Q: The target is a bacterial HEPN domain-containing protein: MNGSERDPLDPPLWLDDAEEDLRAALLFQERKDFAPRHACWYALQSAEKWLKGLTVLDQRTHQRTHNLRDLLPESADLSVSGADLDHLTAVGVAGRYPDAGSPPTFEDARRAVGLAGTIYDLVAAEFERRGAIN

The starting binder is a nanobody, numbered sequentially along its chain: QVQLQESGGGLVQAGGSLRLSCAASGYTSSINWMGWYRQAPGKEREFVAAIGRLGLALYADSVKGRFTISRDNAKNTVYLQMNSLKPEDTAVYYCAASSGLFSTDPYWGQGTQVTVSS

A model of the two together, with the target as the first chain:
Amino acid sequence: MNGSERDPLDPPLWLDDAEEDLRAALLFQERKDFAPRHACWYALQSAEKWLKGLTVLDQRTHQRTHNLRDLLPESADLSVSGADLDHLTAVGVAGRYPDAGSPPTFEDARRAVGLAGTIYDLVAAEFERRGAIN
Amino acid sequence: QVQLQESGGGLVQAGGSLRLSCAASGYTSSINWMGWYRQAPGKEREFVAAIGRLGLALYADSVKGRFTISRDNAKNTVYLQMNSLKPEDTAVYYCAASSGLFSTDPYWGQGTQVTVSS
């Protein structure tokens, strides 16, 4: 198998991309010479891809959205609160539009990366429980 | 309550290697992330590396490629293999354990000194 064949219906490929986004979020969080919104954006991207991987595993149509609540599958027992998902969604898209309030802070970025890591824990455990990661 | 015990610190010449260990005991079932922070004199504690329960390893940019974190879930132990050590790696290294990545209230070990001489 070569790396040029990417099947969006292959759940492990979503996890690989989500992991790369989480690593990028951490890198931007550590670079104090970059605005915090970059780390927040990649944290959101990572969380989306973790959740889209669950959607593909359930063989359901996923929405093209940045709203994490819309991506949360009903079949998963995820303990992340809706408020946490709303916060990550908000800080992840903040700064894309100039009419918003205050831009994300470094604490927002730290919290966003942490939430993306929490979502990784829950999604990866669910993949393992279902035998989808070998 | 979780207790963390670090070991493996010491004095090493630049370019050398050390392996840190941190064993967790007590009520460990809620621990998803284990990792390492470090603090040099006069500086704030900074993230070094963390590893999730299912094996995802994350590194600070300053140590990427030189340090490797690993975890033995059967022993509730995390390891930090530190290669190509530099004088700027000199610090007290703290083990941390938490339910979430970058939790505001992790469990902390007592710390182990790593000193890298030039």

A: Every structure and outcome here is computed, and none rests on a binding measurement.

Q: What happens with the binder replacements L101S and T104Y, both in CDR3?

A: The variant ranks far lower than the starting design and has no reliable pose. Binder L101 lies against target V113, G114 and G117, where the glycines leave room for a hydrophobic side chain. Serine probably covers that patch poorly, though the bulky tyrosine, replacing a threonine with no lasting contact, could also contribute.

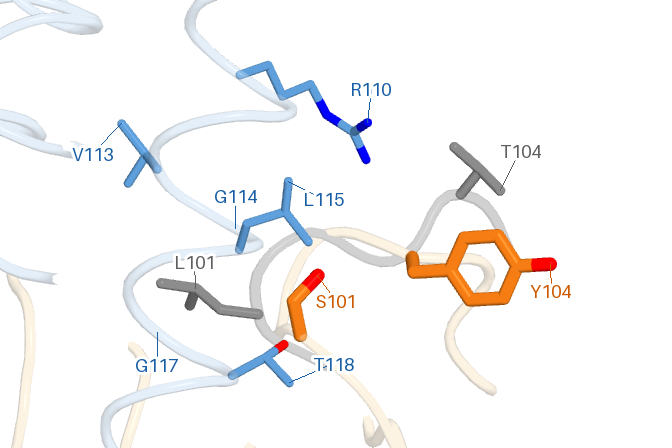
L101S and T104Y overlaid on the earlier pose near target V113, G114 and G117, with old side chains gray, new ones orange and target residues blue. In every panel, a dashed line is a polar contact in that particular model; the description keeps to bonds found in a majority of the models.

Q: How about L54V with Y59T, in CDR2?

A: This pair ranks higher and becomes the best design so far. Leucine at 54 touches target A124 and A125, while valine also reaches Y120 and E128. Position 59 only grazes the target either way. Binder R53 and L101 gain backbone hydrogen bonds to target D121 and T118, respectively, as binder W33 loses its bond to D121. The shorter valine may let the loop settle closer, but neither replacement is tested alone.

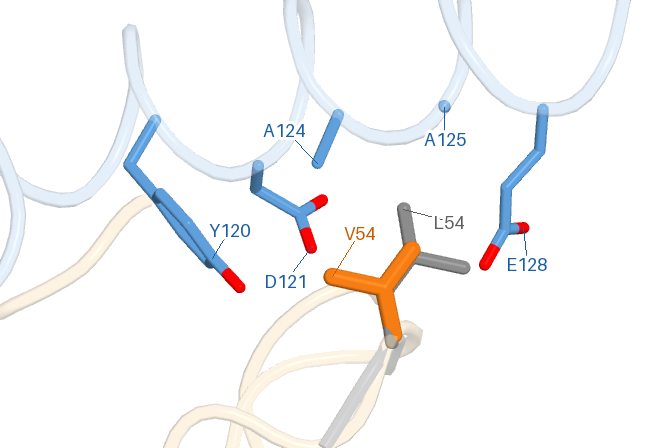
L54V beside target Y120, A124, A125 and E128.

Q: Building on that design, what do L58Q and L101Y do?

A: They are computed to be highly unfavorable, leaving no dependable pose. Binder L58 in CDR2 rests on target L22, a hydrophobic pairing that glutamine would weaken. Tyrosine at 101 may be too large for the leucine's place over target G114 and G117.

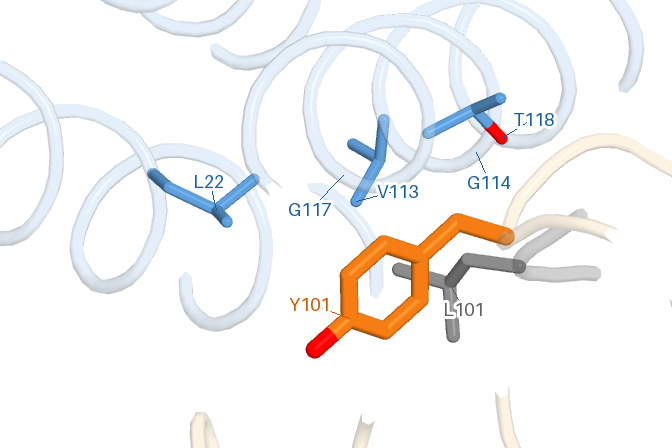
L101Y overlaid on the earlier pose near target G114, G117 and T118.

Q: And V54L together with T104D?

A: The variant ranks lower than the best design so far. Binder D104 forms a salt bridge with target R110, but the restored leucine loses valine's contacts with target Y120 and A125, and binder R53 loses its backbone bond to target D121. The poorer fit at 54 plausibly outweighs the new charge pair.

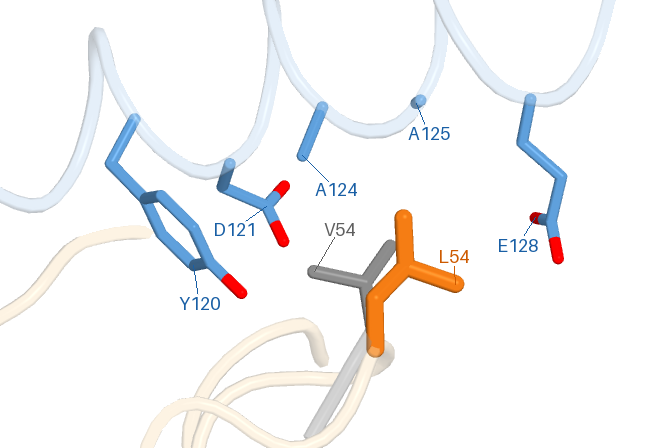
V54L beside target Y120, A124, A125 and E128.

Q: What follows from W33R in CDR1 and G100L in CDR3?

A: They are expected to reduce affinity sharply, and no convincing pose emerges. Binder W33 lies over target G117, where a flat ring can approach the helix closely and a flexible, charged arginine may fit badly. Binder G100 only brushes target T118, but leucine could restrict the loop's shape.

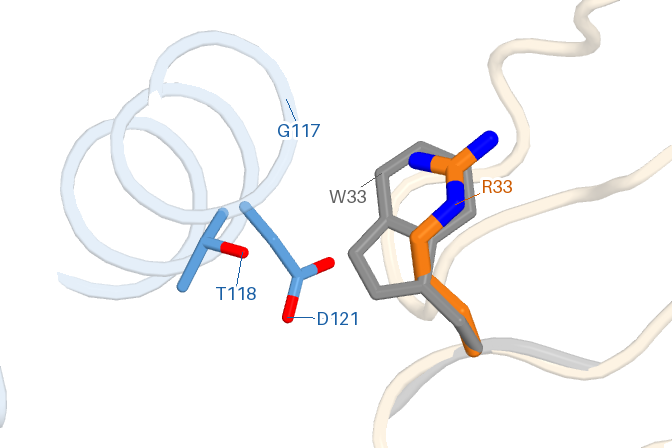
W33R overlaid on the earlier pose near target G117, T118 and D121.

Q: What about W33N with F102E?

A: This variant ranks far lower, with its placement uncertain. Besides losing the tryptophan, it removes the CDR3 phenylalanine that sits among target L26, R110, V113 and G114. Glutamate could in principle pair with that arginine, but it would put a charge on a largely nonpolar patch.

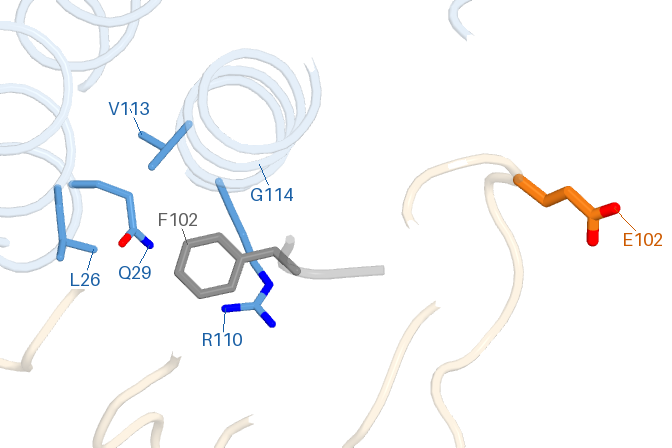
F102E overlaid on the earlier pose near target L26, R110 and V113.

Q: How do L56R, in CDR2, and G100N fare?

A: They are computed to be strongly unfavorable. Binder L56 packs against target E19 and Y120. Arginine forms a salt bridge with E19 and both touches and hydrogen-bonds to Y120, while binder V54 loses contact with that tyrosine. Asparagine at 100 just skims target T118, as glycine does. These contacts do not readily explain so large a drop.

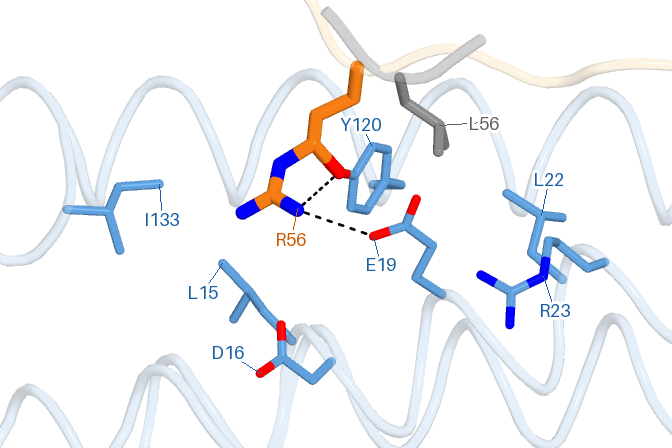
L56R beside target E19 and Y120.

Q: What is the effect of T59V and F102Y?

A: The pair ranks far below the best design so far and yields no trustworthy pose. Binder T59 hardly meets target L26, and valine is similar in size. Tyrosine adds only a hydroxyl at 102, but that group may be hard to accommodate near target L26 and V113. Either replacement could be responsible.

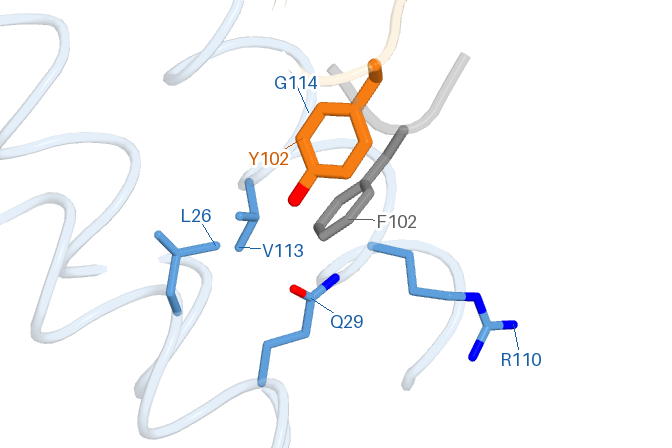
F102Y near target L26, R110 and V113.

Q: And L58W with F102L?

A: A large reduction in affinity is expected. Tryptophan at 58 trades target L22 for R23 and L26. Leucine at 102 keeps target R110 and V113, adding Q29 and a backbone bond to R110, but gives up L26 and G114. Binder L101 and T104 find new contacts, while the framework residues F47 and D61 lose, respectively, packing on target L26 and a backbone bond to target E30. The rearrangement suggests that shape matters here as well as hydrophobicity.

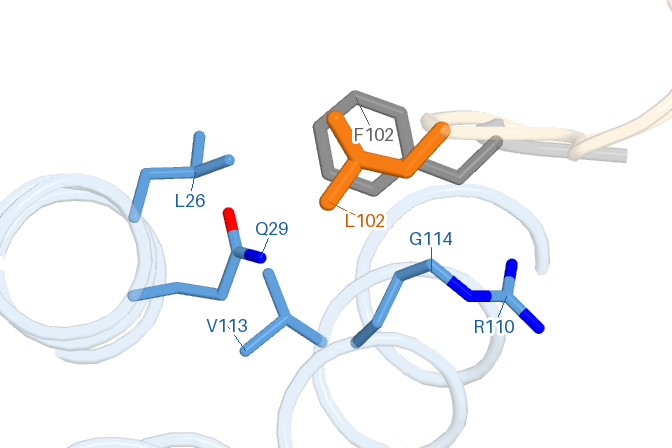
F102L beside target L26, Q29, R110 and V113.

Q: What happens with N32R, in CDR1, and T104D?

A: The variant ranks higher and takes over as the best design so far. Asparagine at 32 simply touches target D121, whereas arginine forms a salt bridge with it and extends to L122. Binder D104 pairs with target R110, although it also sits near the like-charged E107. Binder V54 gains packing and a backbone bond with target D121. Complementary charges in both loops probably help, but their shares cannot be separated.

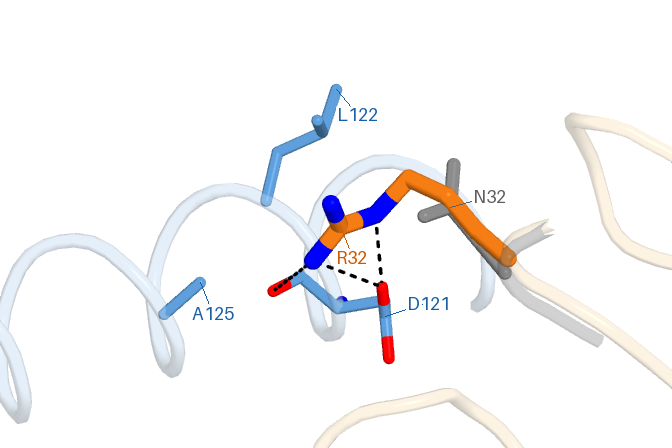
N32R beside target D121, L122 and A125.

Q: From there, what do R32A and L56Q do?

A: They are computed to be very unfavorable. Alanine loses the salt bridge to target D121 and the contact with L122. Glutamine at 56 stays on target Y120 and hydrogen-bonds to D121, but leaves E19. Binder R53 picks up a salt bridge to D121, yet binder V54 loses its hold on that residue and binder L58 slips off target R23. The new polar contacts apparently fail to compensate.

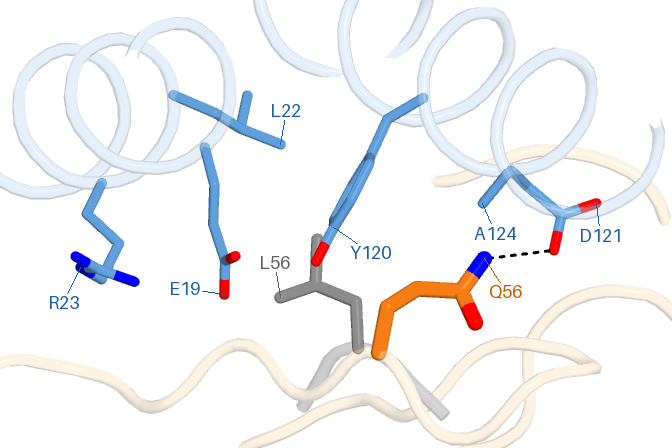
L56Q beside target E19, Y120 and D121.

Q: How about R32K with F102Y?

A: It ranks much lower, and the pose is unresolved. Lysine keeps the charge but lacks the broad guanidinium group that arginine can offer target D121. Tyrosine again replaces the phenylalanine lying against target L26 and V113. Both variants carrying F102Y fare badly, which casts suspicion on the hydroxyl without clearing the lysine.

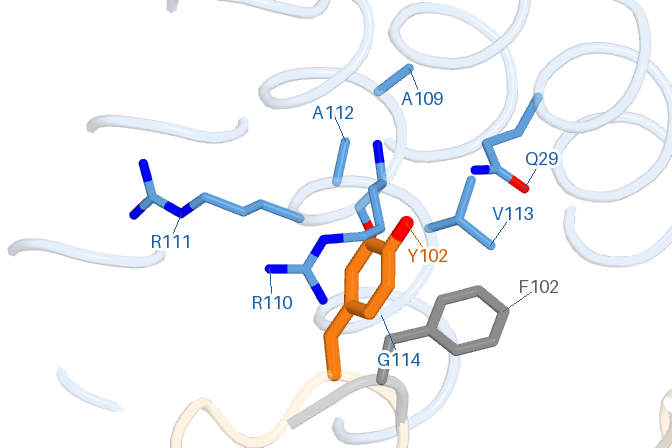
F102Y overlaid on the earlier pose near target R110, V113 and G114.

Q: What comes of R53N and L58V, both in CDR2?

A: They are expected to reduce affinity. Asparagine at 53 preserves the backbone bond to target D121. Valine at 58, however, touches target L26 instead of L22 and R23. Binder F47 loses target L26, and binder D61 leaves target L27 and lies close to the like-charged E30. The shorter side chain at 58 may be unsettling the neighboring framework.

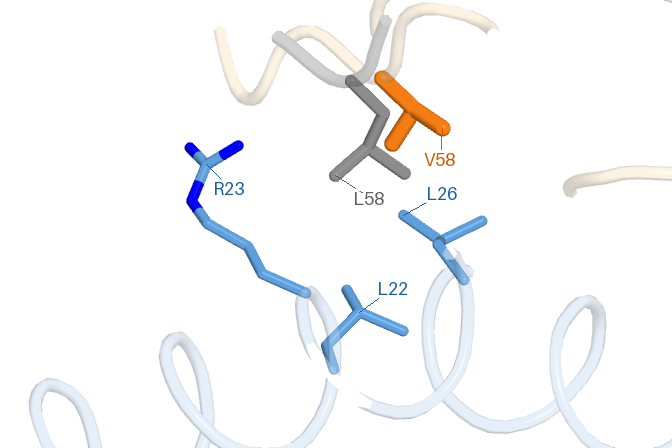
L58V beside target L22, R23 and L26.

Q: And L101Y with D104E?

A: The variant ranks far lower, without a credible pose. Glutamate retains the charge that pairs with target R110, though its extra length could alter that pairing. Tyrosine again replaces the leucine over target G114 and G117, and crowding there would fit both variants that contain it.

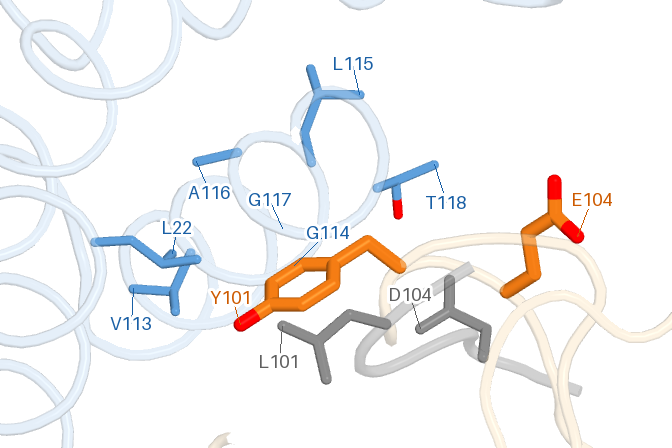
L101Y and D104E overlaid on the earlier pose near target G114, G117 and T118.

Q: What about V54L with A57S, in CDR2?

A: This combination is computed to be highly unfavorable. Serine keeps alanine's backbone bond to target R23. Leucine reaches target I133 but loses valine's contacts with Y120, D121 and A125. Binder R53 also loses its bond to target D121, as with the earlier V54L, and binder R32 leaves target L122. The longer side chain seems to hold CDR2 away from the helix.

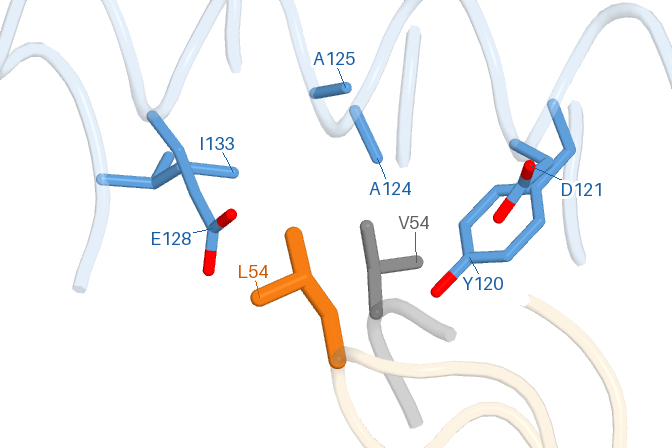
V54L beside target D121, A124, E128 and I133.

Q: How do G52K in CDR2 and S99R in CDR3 turn out?

A: They are expected to reduce affinity greatly, and no clear pose is found. Binder G52 and S99 make only glancing contact with target D121 and T118, respectively. Long, charged side chains may disturb the loops, but the contacts offer no firm explanation.

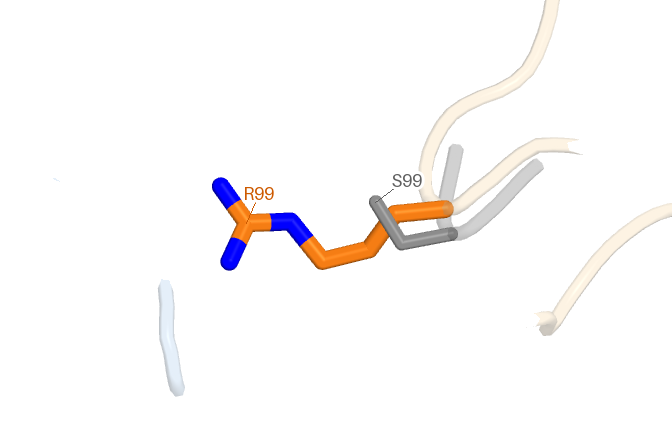
S99R overlaid on the earlier pose, with no target residue close enough to be drawn.

Q: What happens with R53N and G100Q?

A: The variant ranks about level with the best design so far and is not carried forward. Position 53 keeps its backbone bond to target D121. Glutamine at 100 packs against target T118, while binder L101 loses target G117, perhaps an even exchange. R53N appears tolerable, which points toward L58V as the cause of the earlier decline.

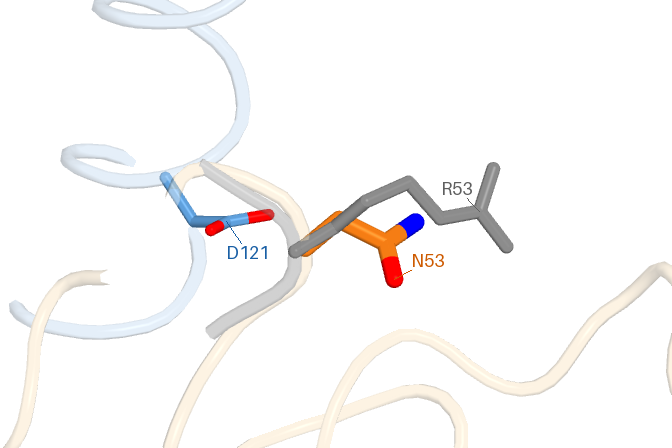
R53N beside target D121.

Q: Which design is best overall?

A: The one carrying N32R, L54V, Y59T and T104D. It ranks far higher than the start, though its predicted interface is only moderately certain.

Its sequence is: QVQLQESGGGLVQAGGSLRLSCAASGYTSSIRWMGWYRQAPGKEREFVAAIGRVGLALTADSVKGRFTISRDNAKNTVYLQMNSLKPEDTAVYYCAASSGLFSDDPYWGQGTQVTVSS

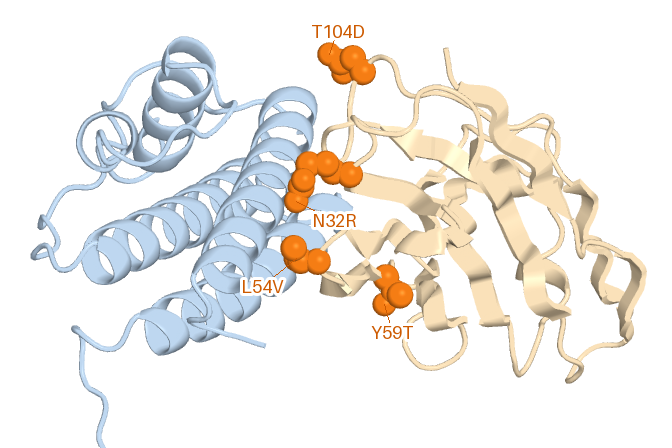
The final complex, with the target pale blue, the binder pale orange and side chains that differ from the start as orange spheres.

Q: What does this target want from a binder?

A: The predictions favor close-fitting hydrophobic side chains along its helices, although paired replacements leave individual contributions uncertain. Binder W33 and L101 cover the glycine-rich stretch around target G117, and binder F102 fits between target L26 and V113. CDR2 does best with a compact valine at 54 against target A124 and A125, leucine at 56 on Y120, and leucine at 58 on L22. Binder F47 and D61 add framework contacts around target L26, L27 and E30.

The favored charges are arginine at binder 32 for target D121 and aspartate at binder 104 for target R110. Positions 53 and 57 bond through the backbone, and 53 seems to accept asparagine too. The predictions argue against leucine at 54, tyrosine at 101 or 102, long charged residues at 52 and 99, and trading hydrophobic packing for polar groups, even when a new salt bridge appears.